# Design review: a nanobody against a Sulfolobales GCN5-related N-acetyltransferase

Target acetyltransferase: MLIRKAEPKDIDSVADMFERMYTLNSEFDPLLQVHDEISERLKRSLVEDLKSEDSLVAVAEDGGKVIGAVRVRLERREYYIPEKMAVIEEIYVMPGYRREGVGEKLVDFVISELSKKGARSIMARFPAKNIIAESFYRKRGFREIHYEFIKRI

Starting nanobody: QVQLQESGGGLVQPGGSLRLSCSASGSISGIREMGWYRQALGKQRELVANIFRNGRKLYIDSVKGRFTISRDNAKNMVYLQMNSLKPEDTAVYFCNAQKGFYISYSDEDEYWGQGTQVTVSS

Predicted complex (target, then binder):
Amino acid sequence: MLIRKAEPKDIDSVADMFERMYTLNSEFDPLLQVHDEISERLKRSLVEDLKSEDSLVAVAEDGGKVIGAVRVRLERREYYIPEKMAVIEEIYVMPGYRREGVGEKLVDFVISELSKKGARSIMARFPAKNIIAESFYRKRGFREIHYEFIKRI
Amino acid sequence: QVQLQESGGGLVQPGGSLRLSCSASGSISGIREMGWYRQALGKQRELVANIFRNGRKLYIDSVKGRFTISRDNAKNMVYLQMNSLKPEDTAVYFCNAQKGFYISYSDEDEYWGQGTQVTVSS
Repeated sequence: MLIRKAEPKDIDSVADMFERMYTLNSEFDPLLQVHDEISERLKRSLVEDLKSEDSLVAVAEDGGKVIGAVRVRLERREYYIPEKMAVIEEIYVMPGYRREGVGEKLVDFVISELSKKGARSIMARFPAKNIIAESFYRKRGFREIHYEFIKRI
Repeated sequence: QVQLQESGGGLVQPGGSLRLSCSASGSISGIREMGWYRQALGKQRELVANIFRNGRKLYIDSVKGRFTISRDNAKNMVYLQMNSLKPEDTAVYFCNAQKGFYISYSDEDEYWGQGTQVTVSS
């Protein structure tokens, strides 16, 4: 198994995986419903992100097949230090590979790459009610930094 | 503990149809998605179709329009209707159940059936 930066040939596989992740996220709140055009929107954003210095897309590959993916984007924080913060926006591992620590290896890879660029911290964003994602990140030393609350009006 | 049992495989001619069934039993509360995977001889296991708790269905491109995944929650059954079968569809088909994750690194939330053979040949 190999963890590497994503290439243009990976876009369809990565977009499929992220669509599956967002579909699972939709169970956590009515405002997380998946857009009808999500597949094409993911592909377009991945094409642009492979060219961008403000993002990092990585894949896990086994026997030439992509079996996991992660996307990190830099978020600007105008009033805080550091002004740019890396955020794990998407992470997904295919069924059948979870016992091999693929999610951990994907996170470790992006942390290593960001550290080479001088980053000292990284955030992850996930639905508030996703206790599995919360557990995964807490075990990796992540802690809460912000809350976003929703009120129907 | 979730137990998955597939049935409905067999030998069929090109252009034929089969319907696979998967029964789920045990501690099935918390399952967020179920799906069908297939493994052809000498190949890696690949996704075919998933159905999520909210009813959304996803298919790989090679089966779109030919295969239909469906669910009967009262019977805890998931089905794969396979129409217009091609020799390339020959594989062992596995039922899969997932309890709400996409990182899947540390929890025992994934279950597989033992598989059912589908053979498409003239």

The site combines a target helix spanning Glu19 to Phe28, a largely hydrophobic patch around Ile91, Tyr92 and Phe136, and a loop from Met94 to Arg99. The binder's CDR1 and CDR2 face the helix, CDR3 reaches the patch and loop, and framework residues Tyr37 and Trp112 rest against target Pro95. Numbering is sequential along each chain and follows no antibody scheme.

All structures and binding effects here are computed, so they are plausible estimates rather than measurements. Each variant is compared with the baseline, the best design so far, and its swaps carry forward only if they improve on it.

## The flanks of CDR2 and CDR3

Leu58Glu, in CDR2, is predicted to bind more weakly. Leucine lies against target Glu19 and Arg20, whereas the glutamate variant yields no reliable binding pose. A carboxylate could pair with Arg20, but repulsion from Glu19 and the loss of nonpolar surface probably outweigh that.

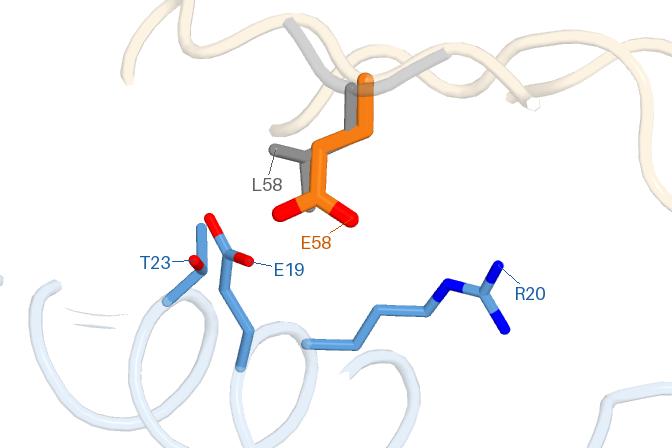
Leu58Glu, with the old side chain in gray, the new one in orange, and target Glu19, Arg20 and Thr23 in blue. The close-ups each come from a single predicted structure, whose polar contacts are dashed; the discussion ignores those that don't recur across predictions.

Asp109Asn, in CDR3, leaves predicted binding about the same. Neither side chain touches the target consistently, which may be why removing the charge matters little. Asp109 stays.

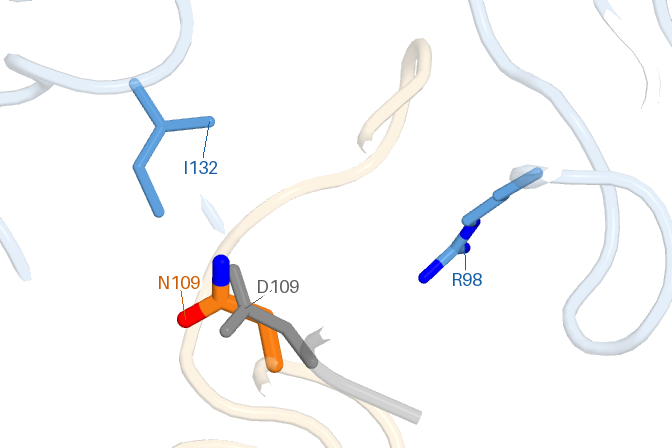
Asp109Asn, shown with target Arg98 and Ile132.

Leu58Met is predicted to bind more tightly and becomes the baseline. Methionine keeps leucine's contacts with target Glu19 and Arg20, and binder Phe52 now also reaches Arg20. A flexible, unbranched chain may fit better along the nonpolar stems of these charged residues.

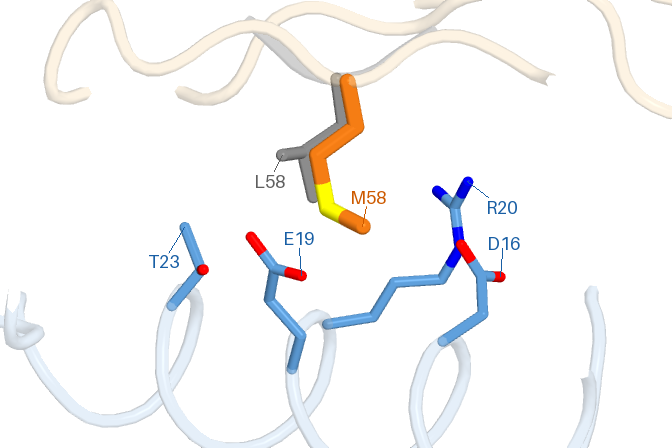
Leu58Met beside target Asp16, Glu19, Arg20 and Thr23.

## The CDR3 tip and the helix face

With Tyr102Glu + Glu110Ile, the nanobody is predicted to bind more weakly. Glu102 keeps the backbone hydrogen bond to target Val93 but loses tyrosine's contacts with Leu24 and Asn25. Ile110 trades a hydrogen bond to the target Gly96 backbone for contact with Pro95, and framework bonds to target Asp62 and Lys65 disappear. Either swap could be responsible.

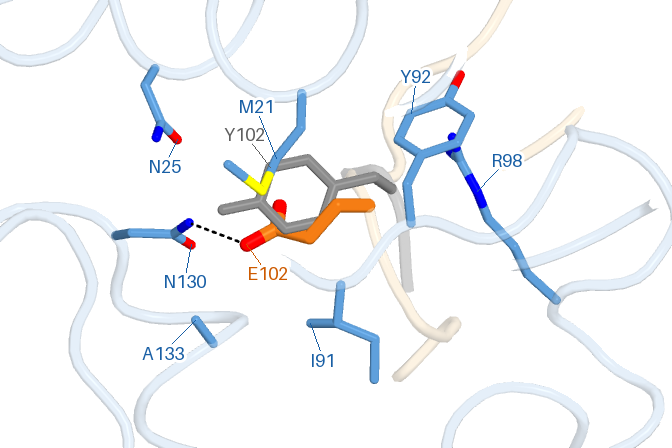
Tyr102Glu among target Met21, Asn25, Ile91, Tyr92 and Asn130.

Phe52Leu, in CDR2, is predicted to bind far more weakly. The phenyl ring covers target Arg20, Thr23 and Leu24, and with leucine the complex cannot be modelled with confidence. This stretch of helix seems to need a broad, flat surface as well as hydrophobicity.

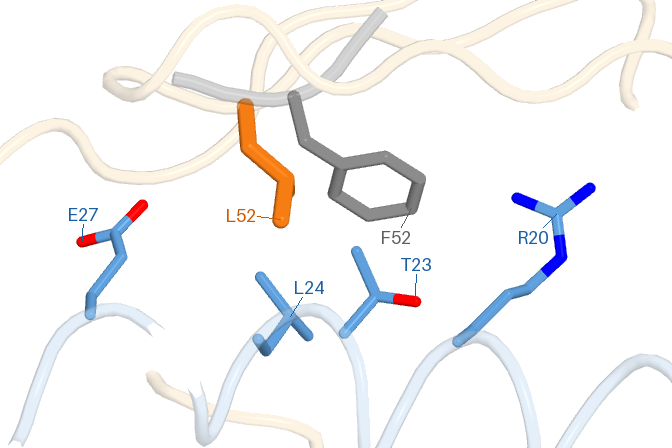
Phe52Leu facing target Arg20, Thr23, Leu24 and Glu27.

Nearby, Asn54Leu makes no appreciable difference to predicted binding. A hydrogen bond to target Ser26 gives way to packing against Glu27, apparently an even exchange. The baseline keeps Asn54.

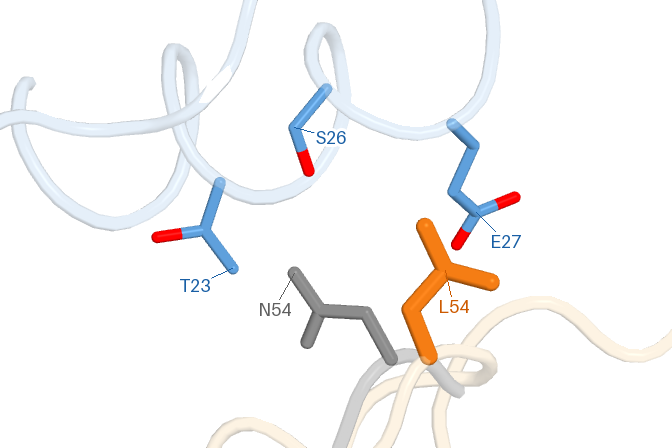
Asn54Leu with target Thr23, Ser26 and Glu27.

Arg32Lys, in CDR1, is predicted to bind about as tightly as the baseline. Arginine forms a salt bridge with target Glu27, while lysine only grazes Leu24 and Glu27. A positive charge nearby may be enough without a steady bridge. Arg32 is retained.

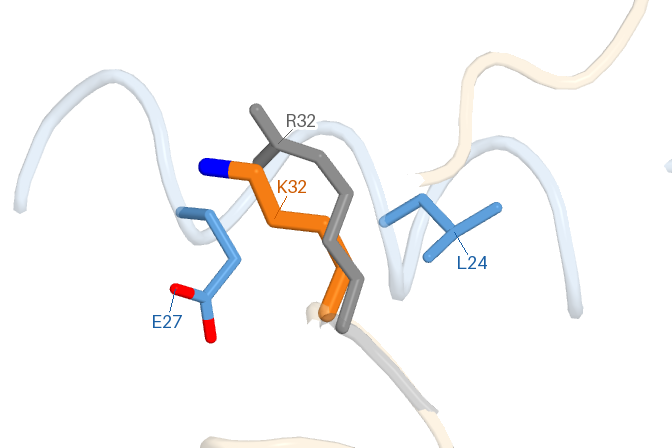
Arg32Lys near target Leu24 and Glu27.

The Met58Ile variant is predicted to bind more weakly. Isoleucine still touches target Glu19 and Arg20, although binder Phe101 loses contact with target Asn130. The local contacts do not explain the result; branching close to the backbone may fit less comfortably here.

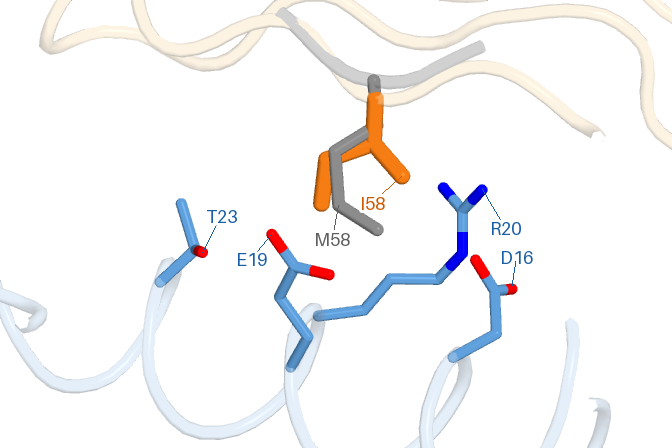
Met58Ile alongside target Asp16, Glu19, Arg20 and Thr23.

## CDR3 along the target loop

Lys99Arg + Tyr105Ser is predicted to bind more tightly, and both swaps join the baseline. Binder position 99 makes no lasting target contact before or after. Tyr105 leans on target Arg98 and Arg99, whereas Ser105 stays against Arg98 and forms a backbone-to-backbone hydrogen bond with it. The smaller side chain may let the main chains approach, but neither swap is tested alone.

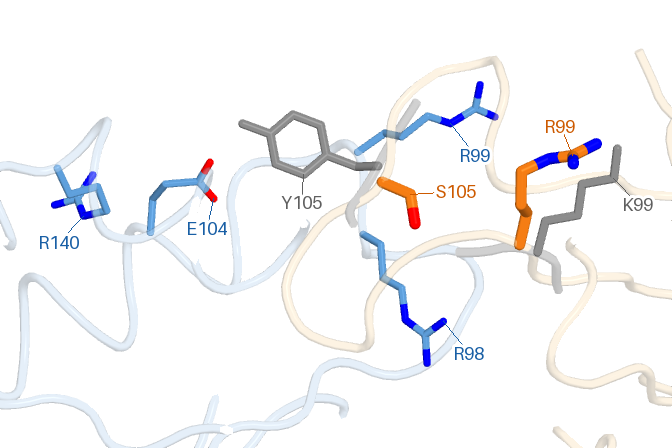
Lys99Arg + Tyr105Ser on the binder, with target Arg98, Arg99, Glu104 and Arg140.

## CDR2 on the helix

Arg53Tyr is predicted to bind more weakly. Arginine lies against target Glu27 and forms a salt bridge with it, while tyrosine offers only a backbone hydrogen bond. Binder Phe52 and Ile103 also lose some packing. Giving up a positive charge beside this glutamate is a likely cost.

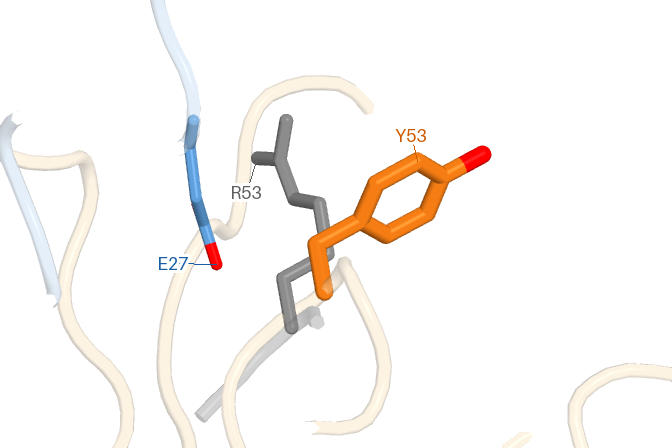
Arg53Tyr next to target Glu27.

With Phe52Tyr, predicted binding is weaker. The ring still meets target Thr23 and Leu24 but leaves Arg20. Binder Arg32 loses its salt bridge to target Glu27, although new backbone-mediated hydrogen bonds form there. The added hydroxyl may shift how the loops sit on the helix.

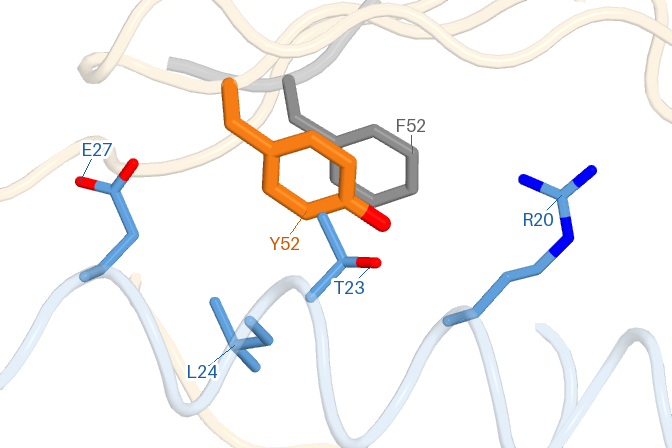
Phe52Tyr shown with target Arg20, Thr23, Leu24 and Glu27.

## CDR3 at the hydrophobic patch and adjoining loop

Ile103Ser is predicted to bind more weakly. Isoleucine nestles against target Ile91, Phe136 and Tyr137, and serine reaches only Ile91. A small polar group probably leaves the aromatic surface poorly covered. Gains elsewhere, including a salt bridge from binder Glu33 to target Arg98, do not compensate.

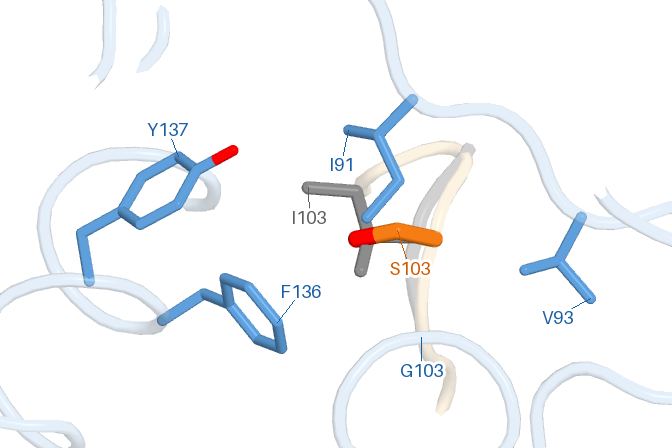
Ile103Ser among target Ile91, Val93, Phe136 and Tyr137.

The Tyr102Phe variant is predicted to bind more weakly. Phenylalanine preserves the packing against target Met21, Leu24, Asn25 and Tyr92, keeps the backbone bond to Val93, and adds contact with Ile91. It loses the hydrogen bond to Asn25, suggesting that the hydroxyl is worth more than the extra packing.

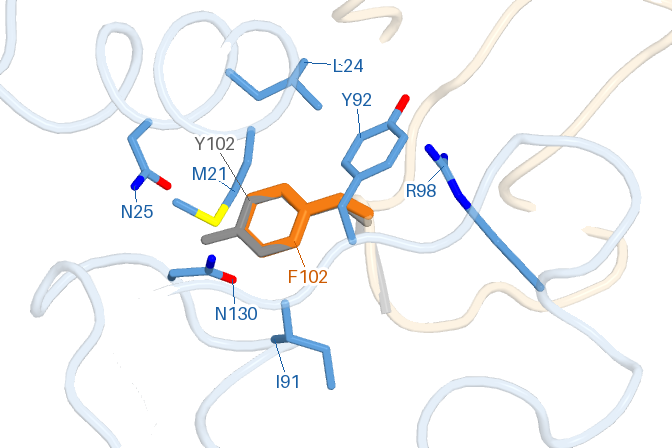
Tyr102Phe with target Met21, Leu24, Asn25, Ile91 and Tyr92.

Gln98Asn is predicted to bind far more tightly and enters the baseline. The shorter amide keeps a hydrogen bond to target Arg98 and gives up contact with Pro95. Elsewhere, binder Tyr102 gains a hydrogen bond to target Asn130, and binder Ile103 and Asp107 meet target Ala133 and Arg99, respectively. The benefit therefore looks indirect, perhaps because a shorter link lets CDR3 settle better.

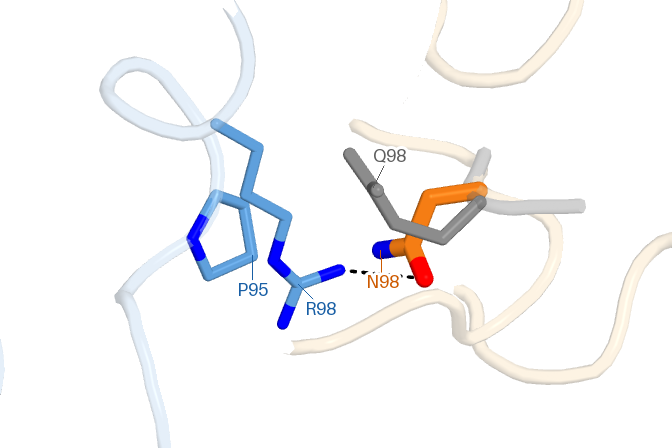
Binder Gln98Asn beside target Pro95 and Arg98.

## CDR1 at the end of the helix

Arg32Asn + Ser105Thr is predicted to bind more weakly. Asn32 still touches target Glu27 but loses the salt bridge and the contact with Phe28. In CDR3, Thr105 keeps the backbone bond to target Arg98 and adds packing against it. The lost charge is a plausible cause, though the paired swaps cannot be separated.

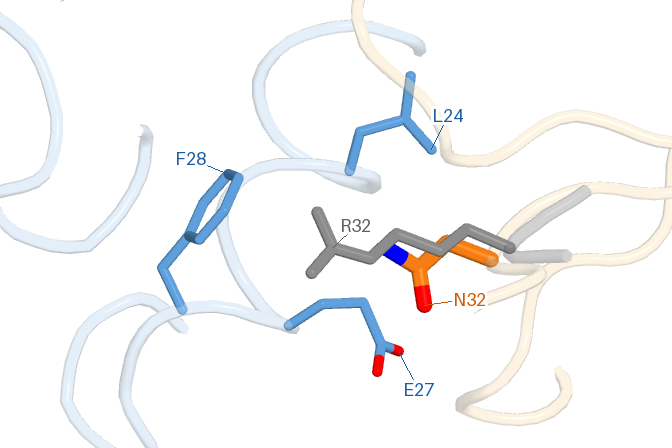
Arg32Asn near target Leu24, Glu27 and Phe28.

With Arg32Phe, the nanobody is predicted to bind far more weakly. Like arginine, the ring contacts target Glu27 and Phe28, but it cannot form the salt bridge. Binder Tyr102 also loses its bond to target Asn130, and Ile103 its contact with target Ala133. Given that lysine is tolerated, positive charge seems to matter more here than packing.

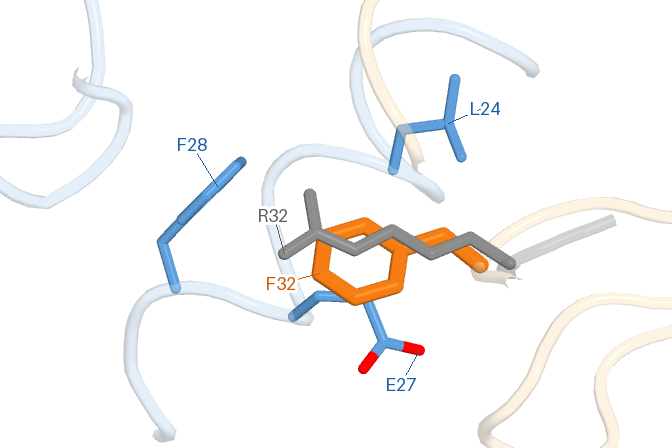
Arg32Phe facing target Leu24, Glu27 and Phe28.

## The whole interface

The best design carries Leu58Met + Gln98Asn + Lys99Arg + Tyr105Ser. It is predicted to bind far more tightly than the starting nanobody, with a confidently modelled interface.

Final sequence: QVQLQESGGGLVQPGGSLRLSCSASGSISGIREMGWYRQALGKQRELVANIFRNGRKMYIDSVKGRFTISRDNAKNMVYLQMNSLKPEDTAVYFCNANRGFYISSSDEDEYWGQGTQVTVSS

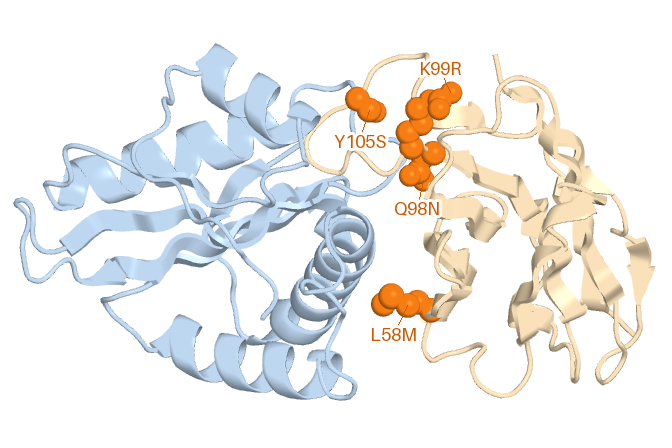
The final complex, with the target in pale blue, the binder in pale orange, and side chains that differ from the start as orange spheres.

Along the target helix, the predictions favor a plain phenyl ring at binder position 52, flexible methionine at 58, and positive charges at 32 and 53 facing target Glu27. They disfavor leucine or tyrosine at 52, glutamate or isoleucine at 58, and aromatic replacements for either arginine. Binder positions 54 and 109 tolerate the swaps tried.

In CDR3, the predictions favor Tyr102, which combines ring packing with hydrogen bonding, and a substantial hydrophobic side chain such as isoleucine at 103. Removing the hydroxyl at 102 or making 103 small and polar is best avoided. Beside the target loop, they favor a short amide at binder position 98 and the combination of binder Arg99 and Ser105, with the serine's backbone paired to that of target Arg98.